# Tuning an antibody against the β-sheet face of RaiA

The surface covered by this antibody Fv lay mostly on the β-strands of RaiA, a ribosome-associated translation inhibitor from Pseudomonadota. It was rich in arginines, with glutamines and a few acidic residues among them and a small hydrophobic patch of leucine and isoleucine.

Target sequence: MQIDIQARDFTLTEGLRAHVERRLRFALTRYRDCVRRITVRLADVNGPRRGADKRCLLQLRLNGLPDIIVEDIEADLYVAVDRAVSRARRTVERYQQRRRNPLNHPFQQGSDDWV

Starting antibody: VH: QVQLQESGPGLVKPSETLSLTCTVSGFSVSDYDLHWVRQAPGKGLEWLGVIDTNGYTDYNTPFTSRLTISVDTSKNQFSLKLSSVTAADTAVYYCAREDHSAFDHWGQGTLVTVSS VL: EIVLTQSPDFQSVTPKEKVTITCRASQSLYDFLHWYQQKPDQSPKLLIKHADELESGIPSRFSGSGSGTDFTLTINSLEAEDAATYYCQQSPSYPYTFGQGTKLEIK

Folding the sequences together gives this model.
């Protein structure tokens, strides 16, 4: 599971890098066989207006599954990271549950039922 | 300095296998996702596939049954094999390095002509 | 598969003028769009990454803008050496795809 972290318009400190890597590994290590690459893009967006201007954009490349892209924009970059990671994990979990659970019946409704 | 260079036969007969090698310097093939892209004469760019830093491959849909991309870390090279070629496979073939999602370095390209 | 449609396909331009090339995506790319320049008989060269980040060594007359589905490459004061074909490329998902290209010629 390869992690690529980029920051735009500010310095990617060792502390921030370590936080992002730790959060991703904690959330996704049990899916490491299907998560091949994670790209993290951190940025200030739209300049300051009262609050949410820190973006975390995640791209996950998966084995045999569609890529996942999630975006979270918050006032606090650490919050944006945490929420984006949580959404990415839930999406991977849904993909894996759908793939691993054909056992009791054929996929009983169309693809829209999993929404 | 980062460099990539394609090599291989410039002429391939129909139904045979097109085989190319990309030799790189200034970086290790194990550190970057590595791609093949082609361009038919007078046409646009077409992505063929990738080999990632873990050795996994992904191929563009029309090529999944014919294309093999592989890496030789001891020679710092990666390779393309395209089987069962036709005249439609005549193109300039490029190897390229992906860094931060973009192709930051390309080989100079090699023309492969498929003709009897 | 993500389709990228560039506009125009071809443009003949006077030196020193501003040139604008657009790329429209069939679905949101966020900022995962890149621009390349290809001169005759040369390999492509990266100009702009992630919609608006100028690659090192590229002249400041080149700029990019956009996000989501609509992107623009701008050349603010065209020089004779800018005669080339320009391609956009997306990287949110495989297969990676390119726009059909925009050929610029100098009058």
């Amino acid at each position: 599971m390869q992690i690529d972290i980029q920051a735009r318009d500010f310095t990617l400190t060792e502390g921030l890098r370590a936080h992002v890597e730790r959060r991703l590994r904690f959330a996704l290590t049990r899916y490491r066989d299907c998560v091949r690459r994670i790209t993290v893009r951190l940025a200030d967006v739209n300049g300051p207006r009262r609050g949410a201007d820190k973006r975390c954009l995640l791209q996950l490349r998966l084995n045999g599954l569609p890529d996942i892209i999630v975006e979270d924009i918050e006032a606090d970059l650490y919050v944006a990271v945490d929420r984006a990671v949580s959404r990415a994990r839930r999406t991977v979990e849904r993909y894996q549950q759908r793939r691993r659970n054909p056992l009791n019946h054929p996929f009983q409704q169309g693809s829209d039922d999993w929404v | 300095q980062v460099q990539l260079q394609e090599s291989g036969p410039g002429l391939v007969k129909p139904s045979e296998t097109l085989s190319l090698t990309c030799t790189v310097s200034g970086f290790s093939v194990s550190d970057y996702d590595l791609h093949w892209v082609r361009q038919a004469p007078g046409k646009g760019l077409e992505w063929l596939g990738v080999i990632d830093t873990n050795g996994y491959t992904d191929y563009n849909t029309p090529f999944t049954s014919r294309l093999t991309i592989s890496v030789d870390t001891s020679k710092n090279q990666f390779s393309l094999k395209l089987s069962s070629v036709t005249a439609a496979d005549t193109a300039v073939y490029y190897c390229a390095r992906e860094d931060h999602s973009a192709f930051d370095h390309w080989g100079q390209g090699t023309l492969v002509t498929v003709s009897s | 598969e993500i389709v990228l449609t560039q506009s125009p396909d071809f443009q003949s331009v006077t030196p020193k003028e501003k040139v604008t090339i657009t790329c429209r995506a069939s679905q949101s790319l966020y900022d995962f769009l890149h621009w390349y320049q290809q001169k005759p008989d040369q390999s492509p060269k990266l100009l702009i990454k992630h919609a608006d980040e100028l690659e090192s060594g590229i002249p400041s007359r080149f700029s990019g803008s956009g996000s989501g589905t609509d992107f623009t490459l701008t050349i603010n004061s065209l020089e004779a050496e800018d005669a080339a074909t320009y391609y956009c490329q997306q990287s949110p998902s495989y297969p990676y795809t390119f726009g059909q290209g925009t050929k610029l010629e100098i009058k």

Every structure, gain, loss and neutral result here was computed rather than measured. Antibody residues carry the label HC (heavy chain) or LC (light chain) and are numbered sequentially along each chain, not by an antibody scheme. Each round began from the parent sequence, the best design up to that point, and was judged against it.

## Light-chain aromatic rings on the sheet

Round 1 made the change LC F32R in CDR-L1, where the phenylalanine had rested against target R41, L57 and Q59. The variant was expected to be a much weaker binder, and no reliable bound arrangement emerged. Arginine probably fitted poorly because it replaced a flat, nonpolar ring with a positive charge beside target R41.

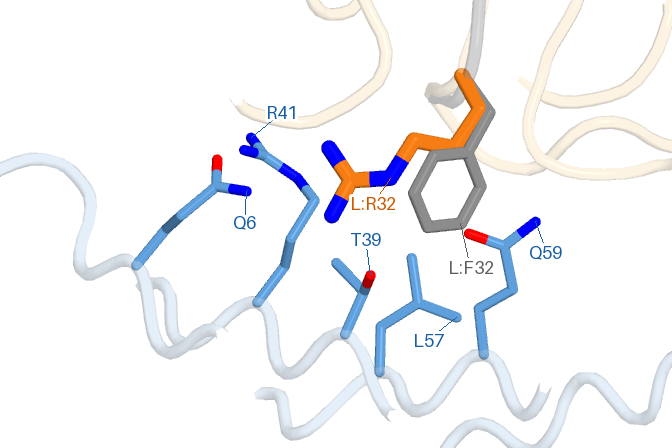
LC F32R, overlaid on the parent's pose near target R41, L57 and Q59, with the old side chain in gray, the new one in orange and target residues in blue. The close-ups each come from a single predicted structure, whose polar contacts are dashed; the description keeps to bonds found in a majority of the models.

Round 2 tried LC Y30W in the same loop. The tyrosine had lain across target L57, I69 and E71. This change was predicted to impair binding. The variant could not be placed with confidence, so its contacts were unknown, but the bulkier indole may have been hard to accommodate on so small a patch.

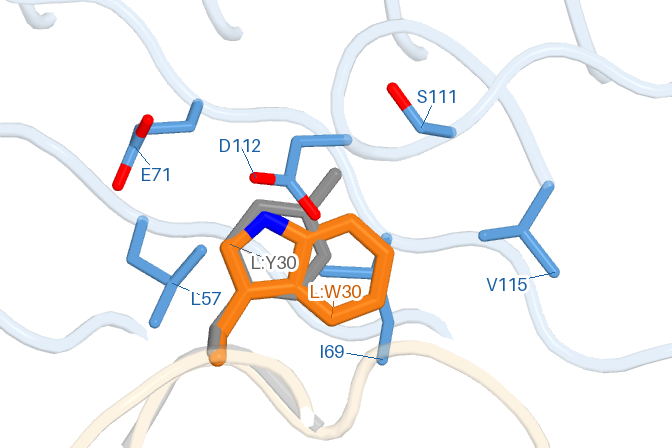
LC Y30W with target L57, I69 and E71, along with S111, D112 and V115.

In round 3, LC Y96L replaced a CDR-L3 tyrosine that both leaned on target R61 and hydrogen-bonded to it. Leucine was expected to reduce affinity sharply, and the modelled complex was uncertain. Having neither a hydroxyl nor an aromatic face, leucine presumably offered the arginine little in place of what it had lost.

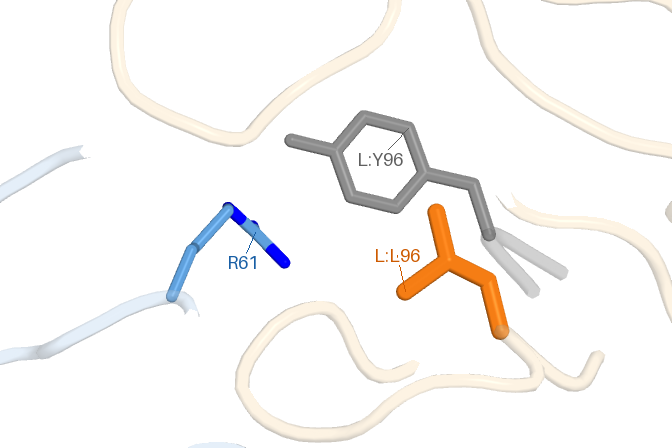
LC Y96L beside target R61.

Round 4 returned to the tyrosine over target L57, I69 and E71 with LC Y30H. The result was expected to be a weaker binder. Histidine still touched target L57 and I69 but no longer E71, while LC Y94 gained a hydrogen bond to target R61. The smaller, more polar ring probably covered the patch less well, and the new bond apparently did not compensate.

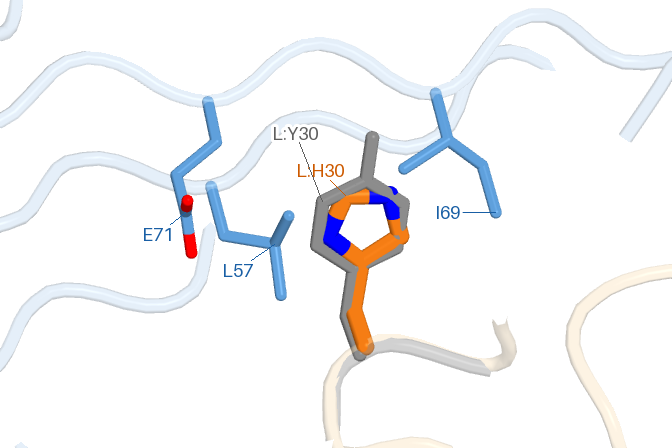
LC Y30H with target L57, I69 and E71.

## Charged and polar contacts across the strands

Round 5 introduced LC D52Q in CDR-L2, where the aspartate had formed a salt bridge with target R8. The change was expected to reduce affinity. No dependable pose was available to inspect, but a neutral amide cannot form a salt bridge, which suggested that the negative charge mattered here.

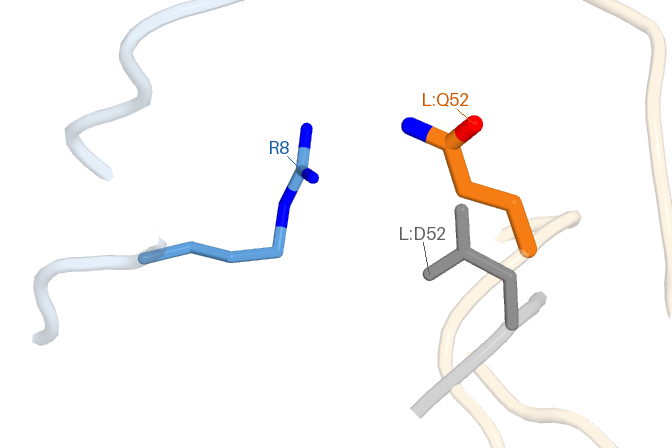
LC D52Q near target R8.

Round 6 moved to CDR-H3 with HC H100K. The histidine had hydrogen-bonded to target D4 and Q6 and had also pressed against Q6. Predicted binding was essentially unchanged, and the parent sequence was retained. Lysine formed a salt bridge with target D4 and stayed against Q6 without hydrogen-bonding to it, so the exchange may have been roughly even.

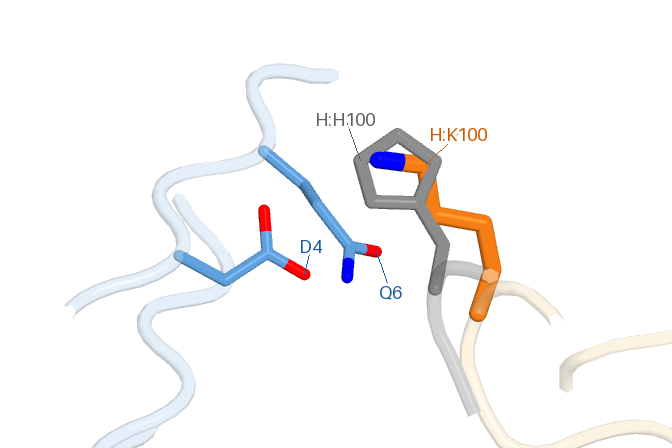
HC H100K with target D4 and Q6.

Round 7 combined HC Y56W with LC F32D. The CDR-H2 tyrosine had lain against target R36, and the phenylalanine against target R41, L57 and Q59. Together the changes were predicted to impair binding severely, leaving no trustworthy model of the complex. Their effects could not be separated, although this round and round 1 were both consistent with LC position 32 preferring a ring to a charge of either sign.

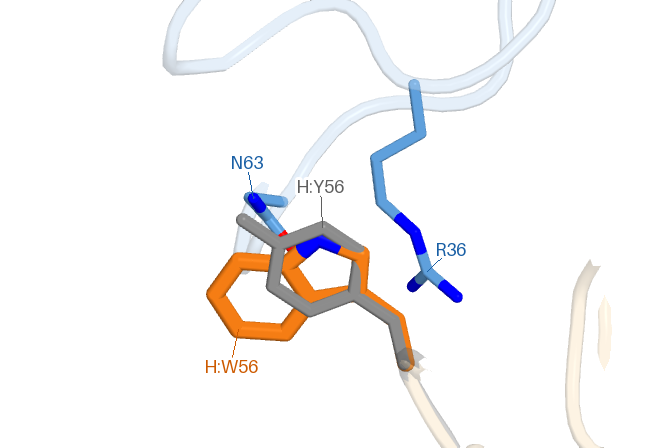
HC Y56W, superimposed on the parent's pose, with target R36 and N63.

Round 8 tested LC D31A. This CDR-L1 aspartate had made salt bridges with target R41 and R55 while sitting close against R41. A far weaker binder was expected, and its position on the target was unresolved. Alanine probably left these neighboring arginines without an important countercharge.

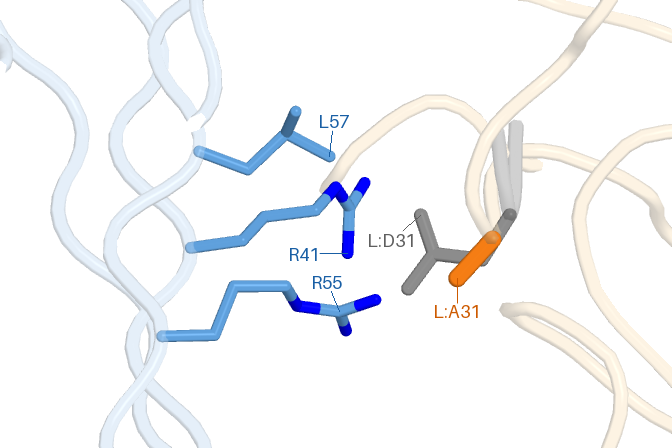
LC D31A with target R41, R55 and L57.

Round 9 paired LC Y30E, at the tyrosine covering target L57, I69 and E71, with LC D52G, at the aspartate bridging to target R8. The pair was expected to reduce affinity greatly. No contacts could be assigned with confidence. Losing both a ring and a salt bridge was a plausible cause, given the earlier single changes at these positions, but the share of each was unknown.

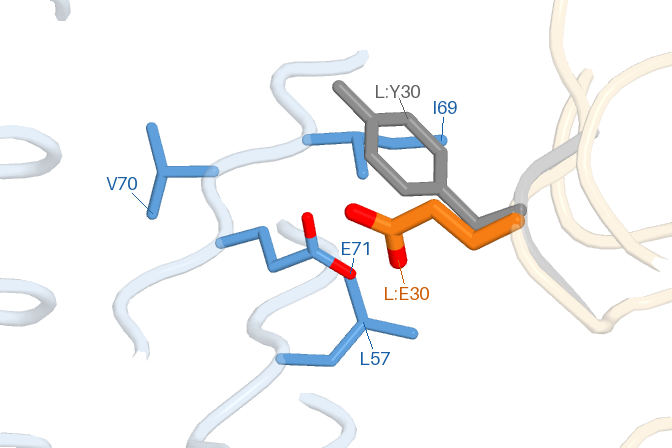
LC Y30E, overlaid on the parent's pose, with target L57, I69, V70 and E71.

## The CDR-L3 backbone and the second loops of both chains

Round 10 brought together HC D31E and LC S91T. The CDR-H1 aspartate had made no persistent contact with the target, whereas the CDR-L3 serine had made backbone hydrogen bonds to target Q59 and R61. The combination was predicted to improve binding, and both changes entered the parent sequence.

HC E31 likewise had no lasting partner, and LC T91 kept the same backbone bonds, so these contacts did not explain the gain. The β-branched threonine might have steadied its loop, but neither change could be credited alone.

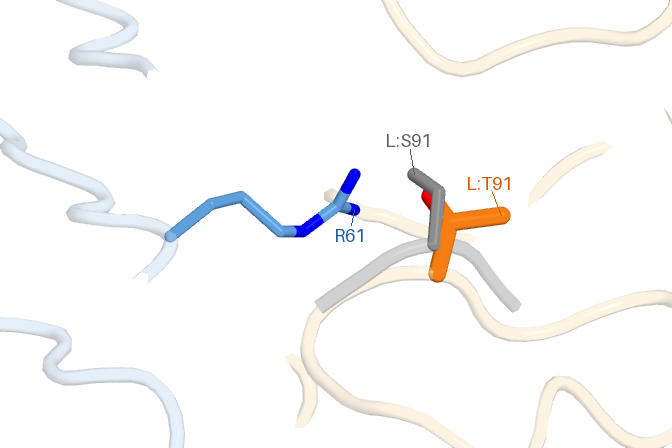
LC S91T beside target R61.

Round 11 made LC H50Q in CDR-L2, where the histidine had lain against target R41 and hydrogen-bonded to it. Compared with the new parent sequence, this variant was expected to be a much weaker binder. Its binding mode was uncertain. Glutamine can also form hydrogen bonds, so the flat shape and fixed geometry of the ring were probably what it failed to replace.

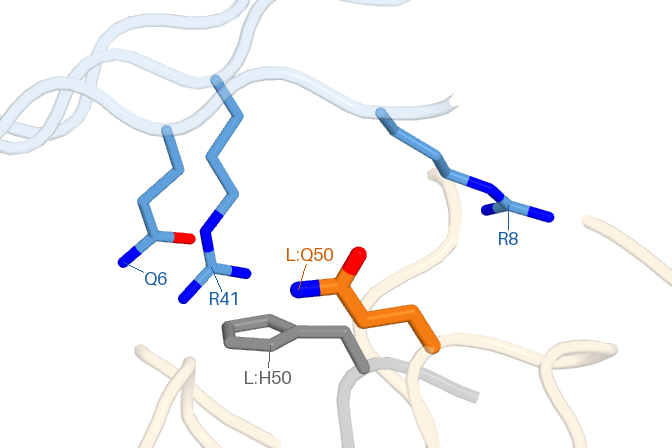
LC H50Q with target Q6, R8 and R41.

Round 12 tested HC Y56D. In the current parent sequence, the tyrosine touched target N63 as well as R36. Aspartate was predicted to impair binding heavily, and no convincing pose was found. Target R36 already had acidic partners in HC D52 and HC D58, so another carboxylate may have crowded like charges together while removing a useful packing surface.

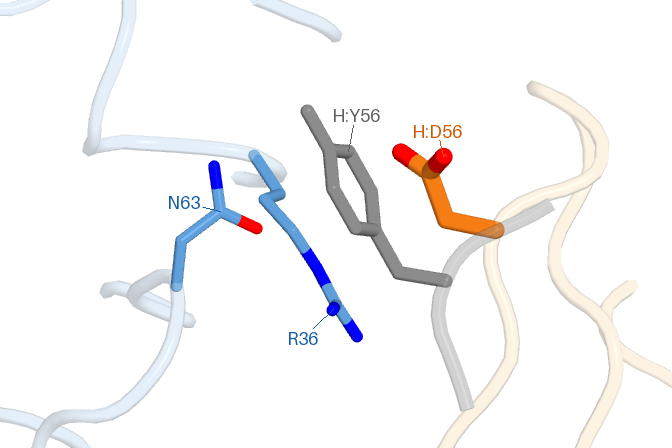
HC Y56D with target R36 and N63.

In round 13, HC Y56I accompanied LC E53D. The tyrosine had contacted target R36 and N63, and the CDR-L2 glutamate had formed a salt bridge with target R41. These changes were expected to reduce affinity substantially, and the complex could not be modelled reliably. Isoleucine lacked the broad ring and aspartate had a shorter reach, so either or both could have been responsible.

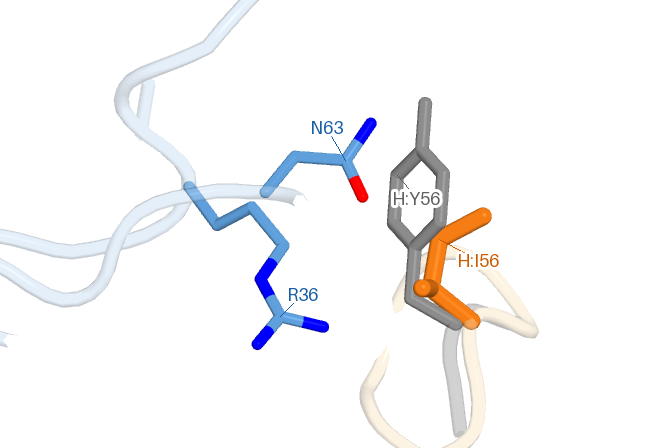
HC Y56I, superimposed on the parent's pose, near target R36 and N63.

Round 14 joined HC H100T with LC T91W. In this parent sequence the histidine hydrogen-bonded to target D4 and rested on Q6, while the threonine made backbone hydrogen bonds to target Q59 and R61. The variant was expected to be a far weaker binder, with no well-defined placement. Tryptophan may have been too large where the loop approached the sheet, though shortening the HC side chain could also have contributed.

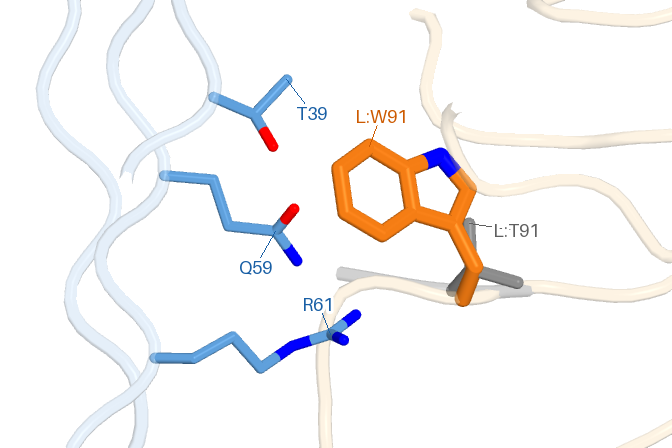
LC T91W, overlaid on the parent's pose, with target T39, Q59 and R61.

## Around target I69 and the R41–R55 pair

Round 15 made LC P92V in CDR-L3, where the proline had a backbone hydrogen bond to target Q59. The change was expected to enhance affinity and was carried forward. Valine preserved that bond and also settled against target I69. Its branched, nonpolar side chain probably helped by covering more of the hydrophobic patch.

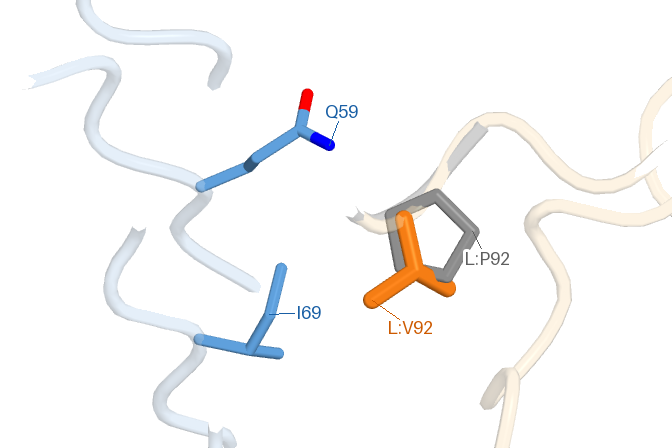
LC P92V with target Q59 and I69.

Round 16 applied LC D31E to the aspartate that lay against target R41 and formed salt bridges with R41 and R55. Glutamate was predicted to improve binding and was kept. It maintained those interactions and additionally touched target L57. The extra methylene seemed to add packing while preserving the charge that alanine had removed in round 8.

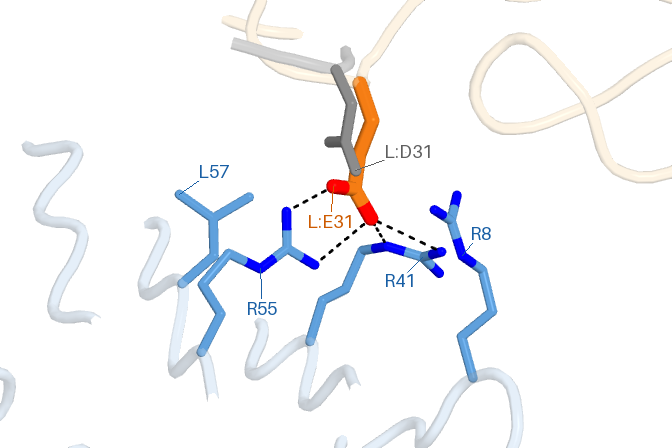
LC D31E with target R8, R41, R55 and L57.

## The interface as a whole

The best design came from round 16 and carried HC D31E together with LC D31E, LC S91T and LC P92V.

Final antibody: VH: QVQLQESGPGLVKPSETLSLTCTVSGFSVSEYDLHWVRQAPGKGLEWLGVIDTNGYTDYNTPFTSRLTISVDTSKNQFSLKLSSVTAADTAVYYCAREDHSAFDHWGQGTLVTVSS VL: EIVLTQSPDFQSVTPKEKVTITCRASQSLYEFLHWYQQKPDQSPKLLIKHADELESGIPSRFSGSGSGTDFTLTINSLEAEDAATYYCQQTVSYPYTFGQGTKLEIK

It was expected to be a much stronger binder than the starting antibody, although confidence in its modelled interface was only moderate. Relative to the start, that model also showed a salt bridge from HC E98 to target R37 and contact between LC S93 and target D67. LC T91 and LC V92 both made backbone hydrogen bonds to target Q59, but of the two only LC V92 bonded to target R61.

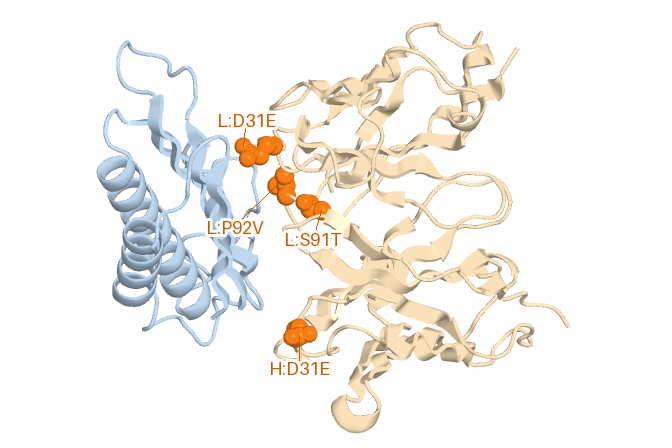
The whole final complex, with the target in pale blue, the antibody in pale orange and side chains that differ from the start as orange spheres.

Overall, the predictions favored a binder that met this target's arginines with both acids and rings, each in its own place. They favored an acid at LC position 31 for target R41 and R55, with glutamate preferred, and aspartate at LC position 52 for target R8. LC E53 and HC D33, D52 and D58 supplied further salt bridges, though none was tested alone. Rings were preferred at LC Y30, LC F32, LC H50, LC Y96 and HC Y56, with tyrosine ahead of both tryptophan and histidine at LC position 30.

In CDR-L3, the models favored compact side chains that preserved backbone bonding to target Q59 and R61: valine at LC position 92, reaching target I69, and possibly threonine at LC position 91. HC position 100 accepted either histidine or lysine opposite target D4. The predictions argued against neutralizing the acids, against trading a ring for a charged or nonaromatic side chain even beside an arginine and, less certainly, against great bulk at LC position 91.